# Designing a nanobody against a Planctomycetota ferredoxin

Target, a ferredoxin from Planctomycetota (possibly one domain of it): MSKFTHHIFVCNKCKPPKHLRDGKHDSAKLRAALKKEIKRLGLKAQVRANDSGCLDQCDDGQVVVIYPQAIWYGGVTEGDAERIIHETILAGKVLEDLQIPSERLGCGKVTKKMESESSSAPSPSS

Starting binder, a nanobody (VHH): QVQLVETGGGLVQPGGSLRLSCTASGFTDYINVMTWYRQAPGKQRELVAVIIYENGYRNYTDSVRGRFTISRDNTKNMVYLQMNSLKPEDTAVYYCNVNFNSSWGQGTQVTVSS

Backbone model:
Amino acid sequence: MSKFTHHIFVCNKCKPPKHLRDGKHDSAKLRAALKKEIKRLGLKAQVRANDSGCLDQCDDGQVVVIYPQAIWYGGVTEGDAERIIHETILAGKVLEDLQIPSERLGCGKVTKKMESESSSAPSPSS
Amino acid sequence: QVQLVETGGGLVQPGGSLRLSCTASGFTDYINVMTWYRQAPGKQRELVAVIIYENGYRNYTDSVRGRFTISRDNTKNMVYLQMNSLKPEDTAVYYCNVNFNSSWGQGTQVTVSS
């Protein structure tokens, strides 16, 4: 049993895609937008949004991950926050336009550690 | 250990009505988030309706808005889905959930056919 059903982690070391690096998008604004919607809907007992350090996906920034569901989103900005909460959290849908493809996550590299982590996490979507 | 039991499904003609019930047991904390999902054969499970107790938020997927109503009975830990003006495309197994519980009930089959 987990304290929260959804842990949203926002990488605070990633930069947005180059075409969005106008100084108006950063990880703090993204996390604040997620927290605002979680609070607005009354989900604080079930859903948490926190900073993470580097998630080793900086080329796909900004990166947001959701655990234990093992959902990896890239190219995320604060404008996506409502859609993430409503579609992914409430509806259980993975947003395909944000999803980082498995080959960019290093899935398919031969490591026992990667296979072990994948097999031990109940993830109906990824 | 949370247990979810869905009841109230059945076979109805188009335009008919059904009321689904969800009994949640094994909770020691209050129920905040109550949801109904449905899954048609060969499709992913989709959200139908949500009610969040803490702030009174309610929402529905567009295809059922105005026809379905989610409600709760706090005295019995019961969640309901009143389904009116049923259409063949509403045919699915319906599942409730509370507080995004990781375990699912068996669901209740709703079949809308002439």
């Amino acid at each position: 049993m987990s304290k929260f059903t959804h842990h949203i982690f926002v990488c605070n070391k990633c930069k947005p895609p180059k075409h969005l690096r106008d100084g108006k998008h950063d990880s703090a604004k993204l996390r604040a937008a997620l927290k605002k919607e979680i609070k607005r809907l009354g989900l604080k007992a079930q859903v948490r949004a926190n900073d993470s350090g580097c998630l080793d996906q900086c080329d796909d920034g900004q990166v947001v991950v959701i655990y234990p569901q093992a959902i990896w989103y890239g190219g995320v900005t604060e404008g996506d926050a409502e859609r993430i909460i409503h579609e992914t959290i409430l509806a259980g849908k993975v947003l395909e336009d944000l999803q980082i493809p498995s080959e960019r996550l290093g899935c398919g590299k031969v490591t026992k550690k990667m296979e072990s982590e994948s097999s031990s996490a109940p993830s109906p979507s990824s | 250990q949370v247990q979810l039991v869905e009841t109230g499904g059945g076979l109805v003609q188009p335009g008919g009505s059904l009321r689904l019930s969800c009994t949640a047991s094994g909770f020691t904390d209050y129920i905040n988030v109550m949801t109904w999902y449905r899954q048609a054969p060969g499709k992913q499970r989709e959200l139908v309706a949500v009610i969040i107790y803490e702030n009174g938020y309610r929402n529905y997927t567009d295809s059922v808005r105005g026809r379905f109503t989610i409600s709760r009975d706090n005295t019995k830990n019961m969640v309901y889905l009143q389904m009116n003006s049923l259409k063949p495309e509403d045919t699915a197994v319906y599942y409730c959930n509370v507080n995004f519980n990781s375990s699912w009930g068996q669901g209740t089959q709703v079949t809308v056919s002439s």

The site on the target includes a helix end and loop running from Lys39 to Gln46, a helical patch from His86 to Ala91, and nearby Thr5, His6 and Val47. The binder meets it with all three CDR loops and with framework residues Tyr37 and Leu47. Numbering is sequential along each chain and follows no antibody scheme.

All structures and binding changes here come from a model's prediction and assessment of the interface, and none is measured. Each trial makes one replacement in the running best, initially the starting binder.

## The CDR loops around target Leu43

Q: Binder Ile52, in CDR2, rests against target Leu41, Gly42 and Leu43. What does Ile52Leu do?

A: Predicted affinity decreases sharply. Leucine trades target Gly42 for Leu90 and the binder shifts. Its Val50 and Tyr57 gain contacts, but Tyr37 and Leu47 lose their hold on target Leu90. The two side chains are the same size, so branching probably matters.

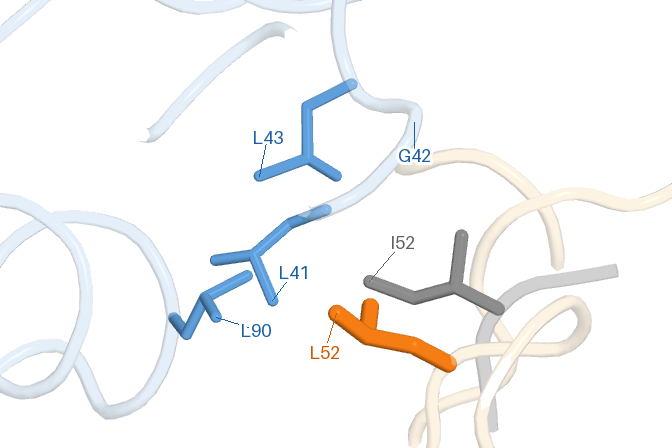
Ile52Leu, with the old side chain gray, the new one orange, and target Leu41, Gly42, Leu43 and Leu90 blue. Only one of the repeated predictions is pictured each time, with dashes for its possible hydrogen bonds; the text counts only contacts that most of the models share.

Q: Binder Phe100, in CDR3, touches target Thr5, His6, Leu43, Gln46, Ile89 and Leu90. How does Phe100Leu fare?

A: Predicted binding is stronger, and this becomes the running best. Leucine touches only target His6 and Leu90, while binder Asn55 gains a hydrogen bond to the backbone of target Lys39. A smaller hydrophobic group may let the rest of the binder settle better.

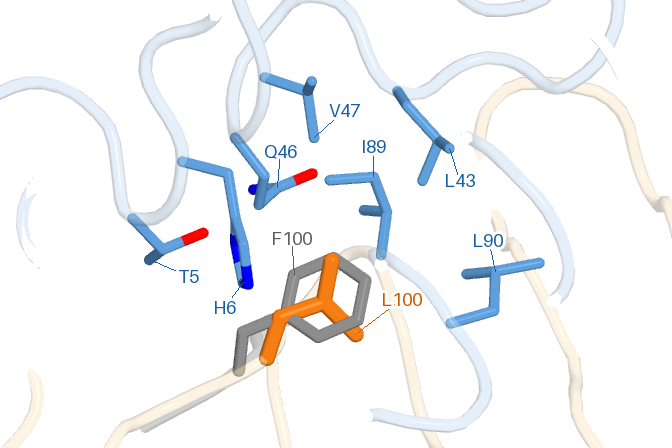
Phe100Leu among target Thr5, His6, Leu43, Gln46, Ile89 and Leu90.

Q: Binder Asn32, in CDR1, hydrogen-bonds to target Gln46 and the backbone of Gly42. What follows from Asn32Phe?

A: The replacement is predicted to be severely damaging, and the binder can no longer be placed reliably. A phenyl ring cannot make either bond, which suggests that these polar links help anchor the loop.

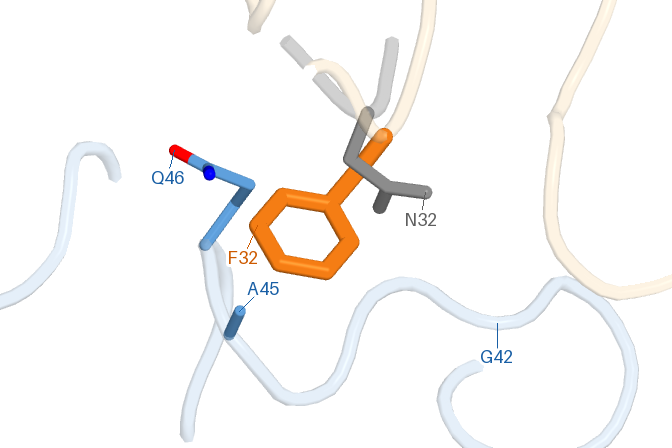
Asn32Phe beside target Gly42, Ala45 and Gln46.

Q: Binder Ile52 still lies against target Leu41, Gly42 and Leu43. What happens with Ile52Val?

A: Predicted affinity is essentially unchanged, and the running best keeps isoleucine. Valine touches only target Gly42, binder Val33 picks up target Leu43, and binder Asn55 loses its links to target Lys39 and Leu41. Valine shares isoleucine's branch at the beta carbon, which may preserve the fit.

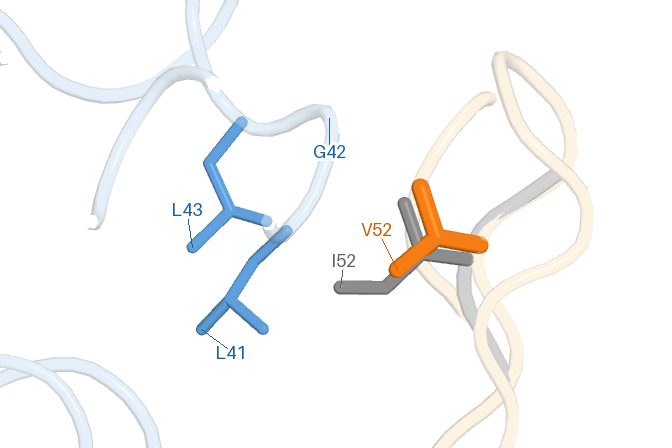
Ile52Val against target Leu41, Gly42 and Leu43.

## The helix end at target Leu41 and the patch at His6 and Leu90

Q: Binder Asn55, in CDR2, hydrogen-bonds to the target backbone at Lys39 and Arg40 and touches Leu41 and Gly42. What does Asn55Ile do?

A: Predicted binding is much weaker. Isoleucine retains only target Leu41, the pose moves, and binder Ile52 loses target Gly42. Helix ends expose backbone groups that can take hydrogen bonds, so a purely nonpolar side chain is probably a poor partner.

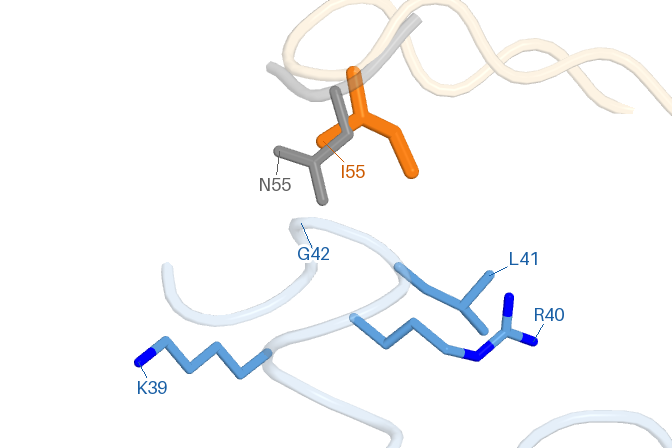
Asn55Ile near target Lys39, Arg40, Leu41 and Gly42.

Q: Binder Leu100 sits against target His6 and Leu90. How does Leu100Ala compare?

A: It underperforms badly in silico, with no dependable arrangement of the complex. A lone methyl group is probably too small to cover this patch.

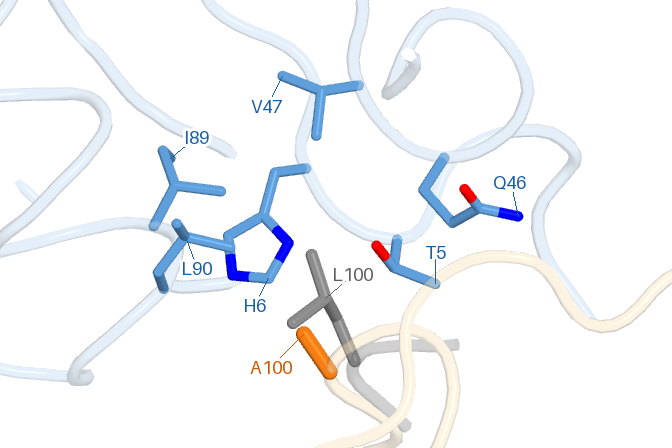
Leu100Ala laid onto the earlier design's pose, with target His6, Ile89 and Leu90.

Q: Binder Asn55 bonds to the backbone of target Lys39 and Arg40, alongside Leu41 and Gly42. What about Asn55Thr?

A: Predicted affinity increases, and Thr55 joins Leu100 in the running best. Threonine touches target Leu41 and hydrogen-bonds to its backbone in place of the earlier bonds. It is branched like isoleucine, so its hydroxyl and smaller size likely make the difference.

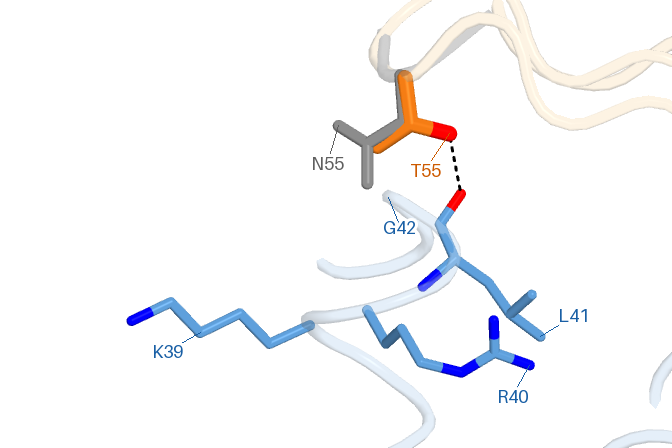
Asn55Thr near target Lys39, Arg40, Leu41 and Gly42.

Q: Binder Thr55 touches target Leu41 and bonds to its backbone. What does Thr55Pro change?

A: Predicted binding is weaker. Proline stays against target Leu41 without the hydrogen bond. Binder Asn32 and Val33 lose their links to target Gln46, and binder Ile52 loses target Gly42. The missing hydroxyl and a more constrained loop may both contribute.

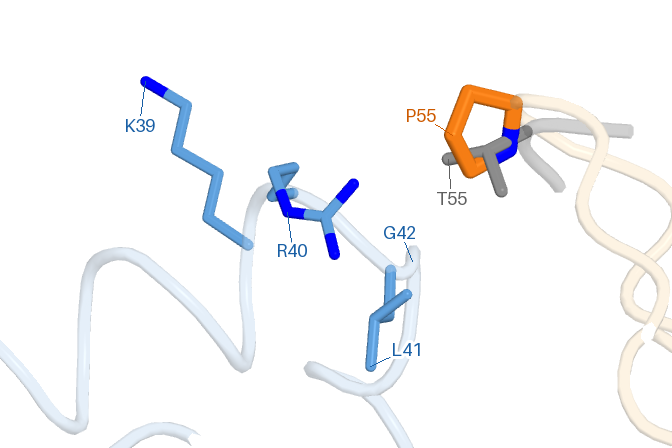
Thr55Pro beside target Lys39, Arg40, Leu41 and Gly42.

## CDR2 across target Leu41

Q: Binder Tyr57 leans on target Leu41. How does Tyr57Ser fare?

A: It underperforms in silico. Serine only grazes target Leu41, and binder Glu54 loses contact with target Gly42. The short side chain probably uncovers nonpolar surface that the ring shields.

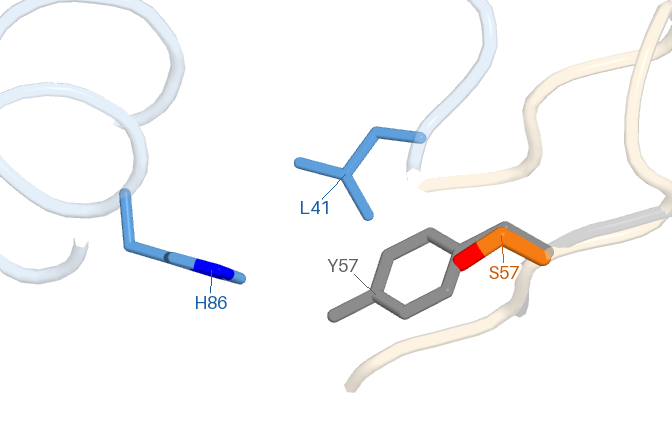
Tyr57Ser with target Leu41 and His86.

Q: Binder Ile52 spans target Leu41, Gly42 and Leu43. What is the effect of Ile52Tyr?

A: Predicted affinity decreases greatly, and the model finds no convincing placement for the binder. The large ring likely cannot fit so close to the target loop.

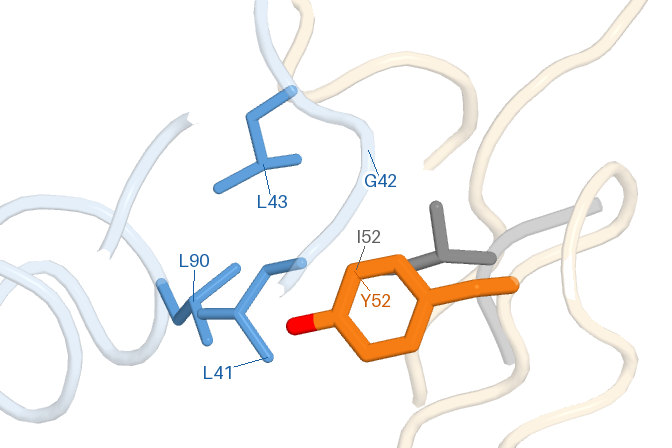
Ile52Tyr with target Leu41, Gly42, Leu43 and Leu90.

Q: Binder Tyr57 has target Leu41 as its partner. What happens with Tyr57Lys?

A: This replacement is predicted to be damaging. Lysine touches target Arg40 and Leu41, while binder Glu54 loses target Gly42. Its positive charge lies close to that of the arginine, so repulsion may add to the cost of removing the ring.

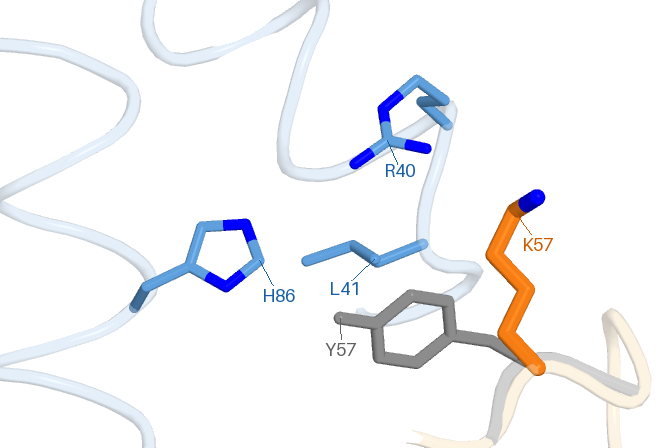
Tyr57Lys near target Arg40, Leu41 and His86.

## CDR1 and CDR3 around target Gln46 and His6

Q: Binder Val33 contacts target Gln46. What does Val33Trp do?

A: Predicted binding is far weaker. Tryptophan reaches target His6, Leu43, Val47, Ile89 and Leu90, and binder Tyr57 bonds to target His86. However, binder Leu47 and Leu100 lose target Leu90, and binder Tyr37 loses target Ala91. The bulky ring seems to gain its contacts by displacing more useful ones.

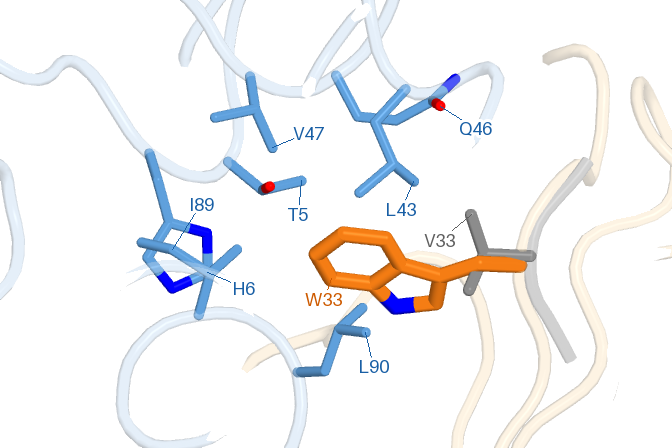
Val33Trp among target His6, Leu43, Gln46, Val47, Ile89 and Leu90.

Q: Binder Asn99, in CDR3, also lies against target Gln46. How does Asn99Leu compare?

A: It underperforms by a wide margin in silico. Leucine adds target Thr5 and His6, but the binder moves. Despite some gains elsewhere, its Val33, Leu47 and Ile52 lose target Gln46, Leu90 and Gly42, respectively. The new contacts may draw it out of a better position.

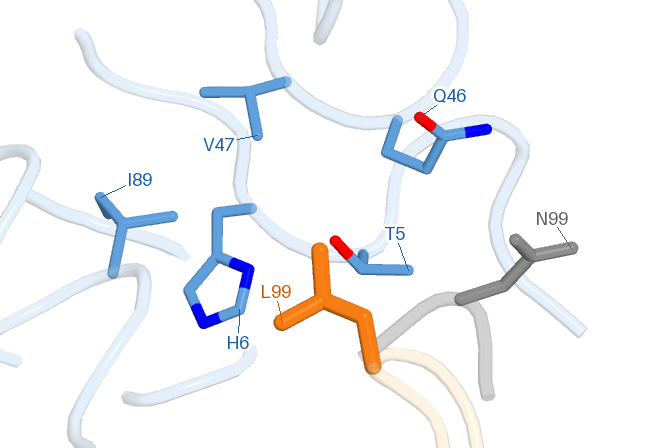
Asn99Leu beside target Thr5, His6 and Gln46.

Q: Binder Leu100 meets target His6 and Leu90. What follows from Leu100Ser?

A: Predicted affinity decreases steeply, and the binder's position becomes uncertain. Together with the alanine trial, this suggests that the position needs substantial nonpolar bulk.

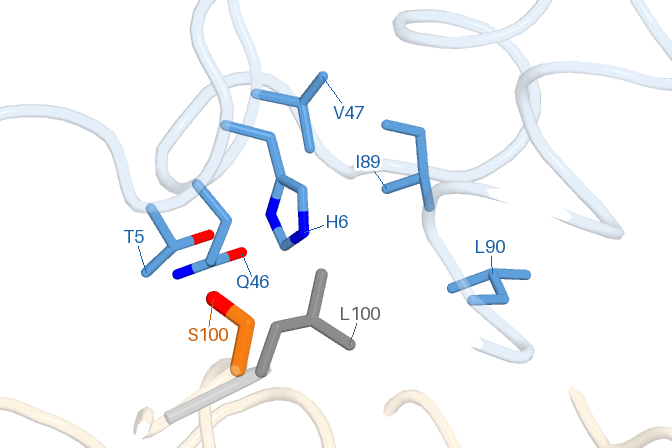
Leu100Ser laid onto the earlier design's pose, with target His6, Ile89 and Leu90.

## Along the target from Leu41 to Gln46

Q: Binder Ile52 touches target Leu41, Gly42 and Leu43. What does Ile52Leu do now that the binder carries Thr55 and Leu100?

A: Predicted binding is again weaker, though less dramatically. Leucine holds only target Leu43. A loss in both backgrounds supports the idea that beta branching suits this spot.

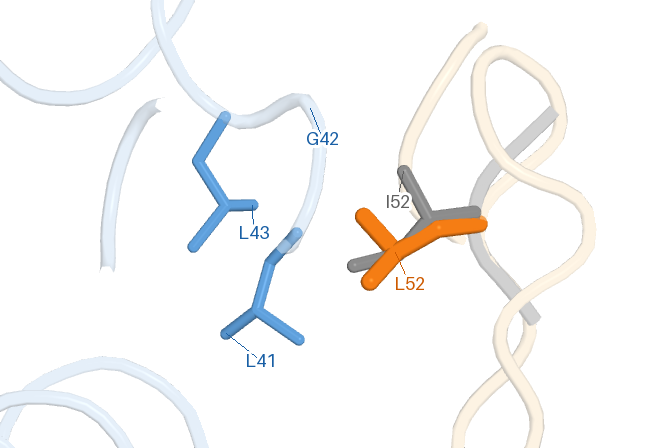
Ile52Leu against target Leu41, Gly42 and Leu43.

Q: Binder Tyr57 rests on target Leu41. How does Tyr57Leu fare?

A: Predicted affinity decreases. Leucine still touches target Leu41, so the contacts do not explain the loss. Taken with serine and lysine, the result may reflect a preference for tyrosine's broad ring.

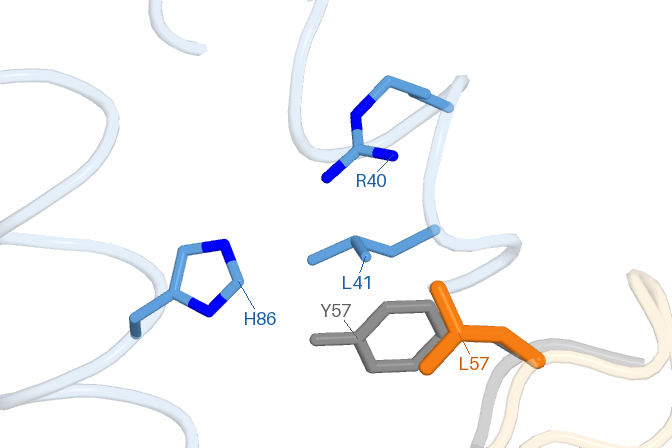
Tyr57Leu near target Arg40, Leu41 and His86.

Q: Binder Asn99 contacts target Gln46. What is the effect of Asn99His?

A: The replacement is predicted to be damaging. Histidine keeps the same partner, so the contacts offer no clear cause. Like leucine, it may be too bulky here.

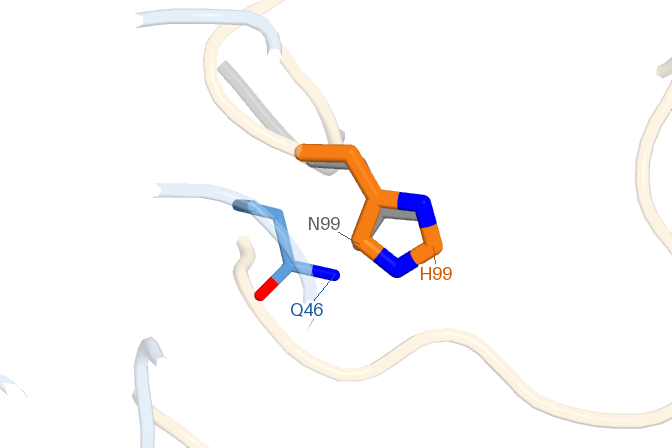
Asn99His beside target Gln46.

## The whole interface

The overall best design carries Phe100Leu and Asn55Thr. Its predicted binding is much stronger than that of the starting binder, and its interface is modelled with confidence.

Final sequence: QVQLVETGGGLVQPGGSLRLSCTASGFTDYINVMTWYRQAPGKQRELVAVIIYETGYRNYTDSVRGRFTISRDNTKNMVYLQMNSLKPEDTAVYYCNVNLNSSWGQGTQVTVSS

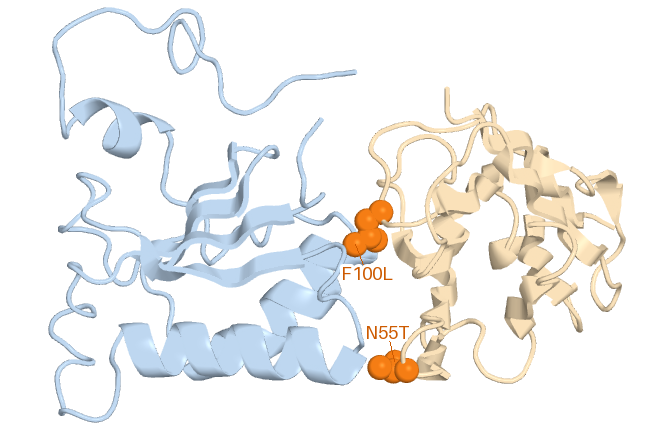
The final complex, with the target pale blue, the binder pale orange, and the side chains from Asn55Thr and Phe100Leu as orange spheres.

The predictions favor a medium-sized hydrophobic side chain at binder position 100, facing target His6 and Leu90. Leucine does better than phenylalanine, and small residues do very poorly. Around target Leu41, they favor beta-branched isoleucine or valine at binder position 52, a small hydrogen-bonding residue at 55, preferably threonine, and tyrosine at 57.

Near target Gln46, the predictions favor keeping the binder's compact Asn32, Val33 and Asn99. Framework Tyr37 and Leu47 are never replaced, but variants that loosen their hold on target Leu90 or Ala91 all fare much worse in silico.

The choices to avoid are large rings at binder positions 32, 33 and 52, leucine at 52, extra bulk at 99, side chains that cannot hydrogen-bond at 55, and probably positive charge beside target Arg40. Extra contacts at one position bring no predicted benefit here when they disturb the rest of the interface.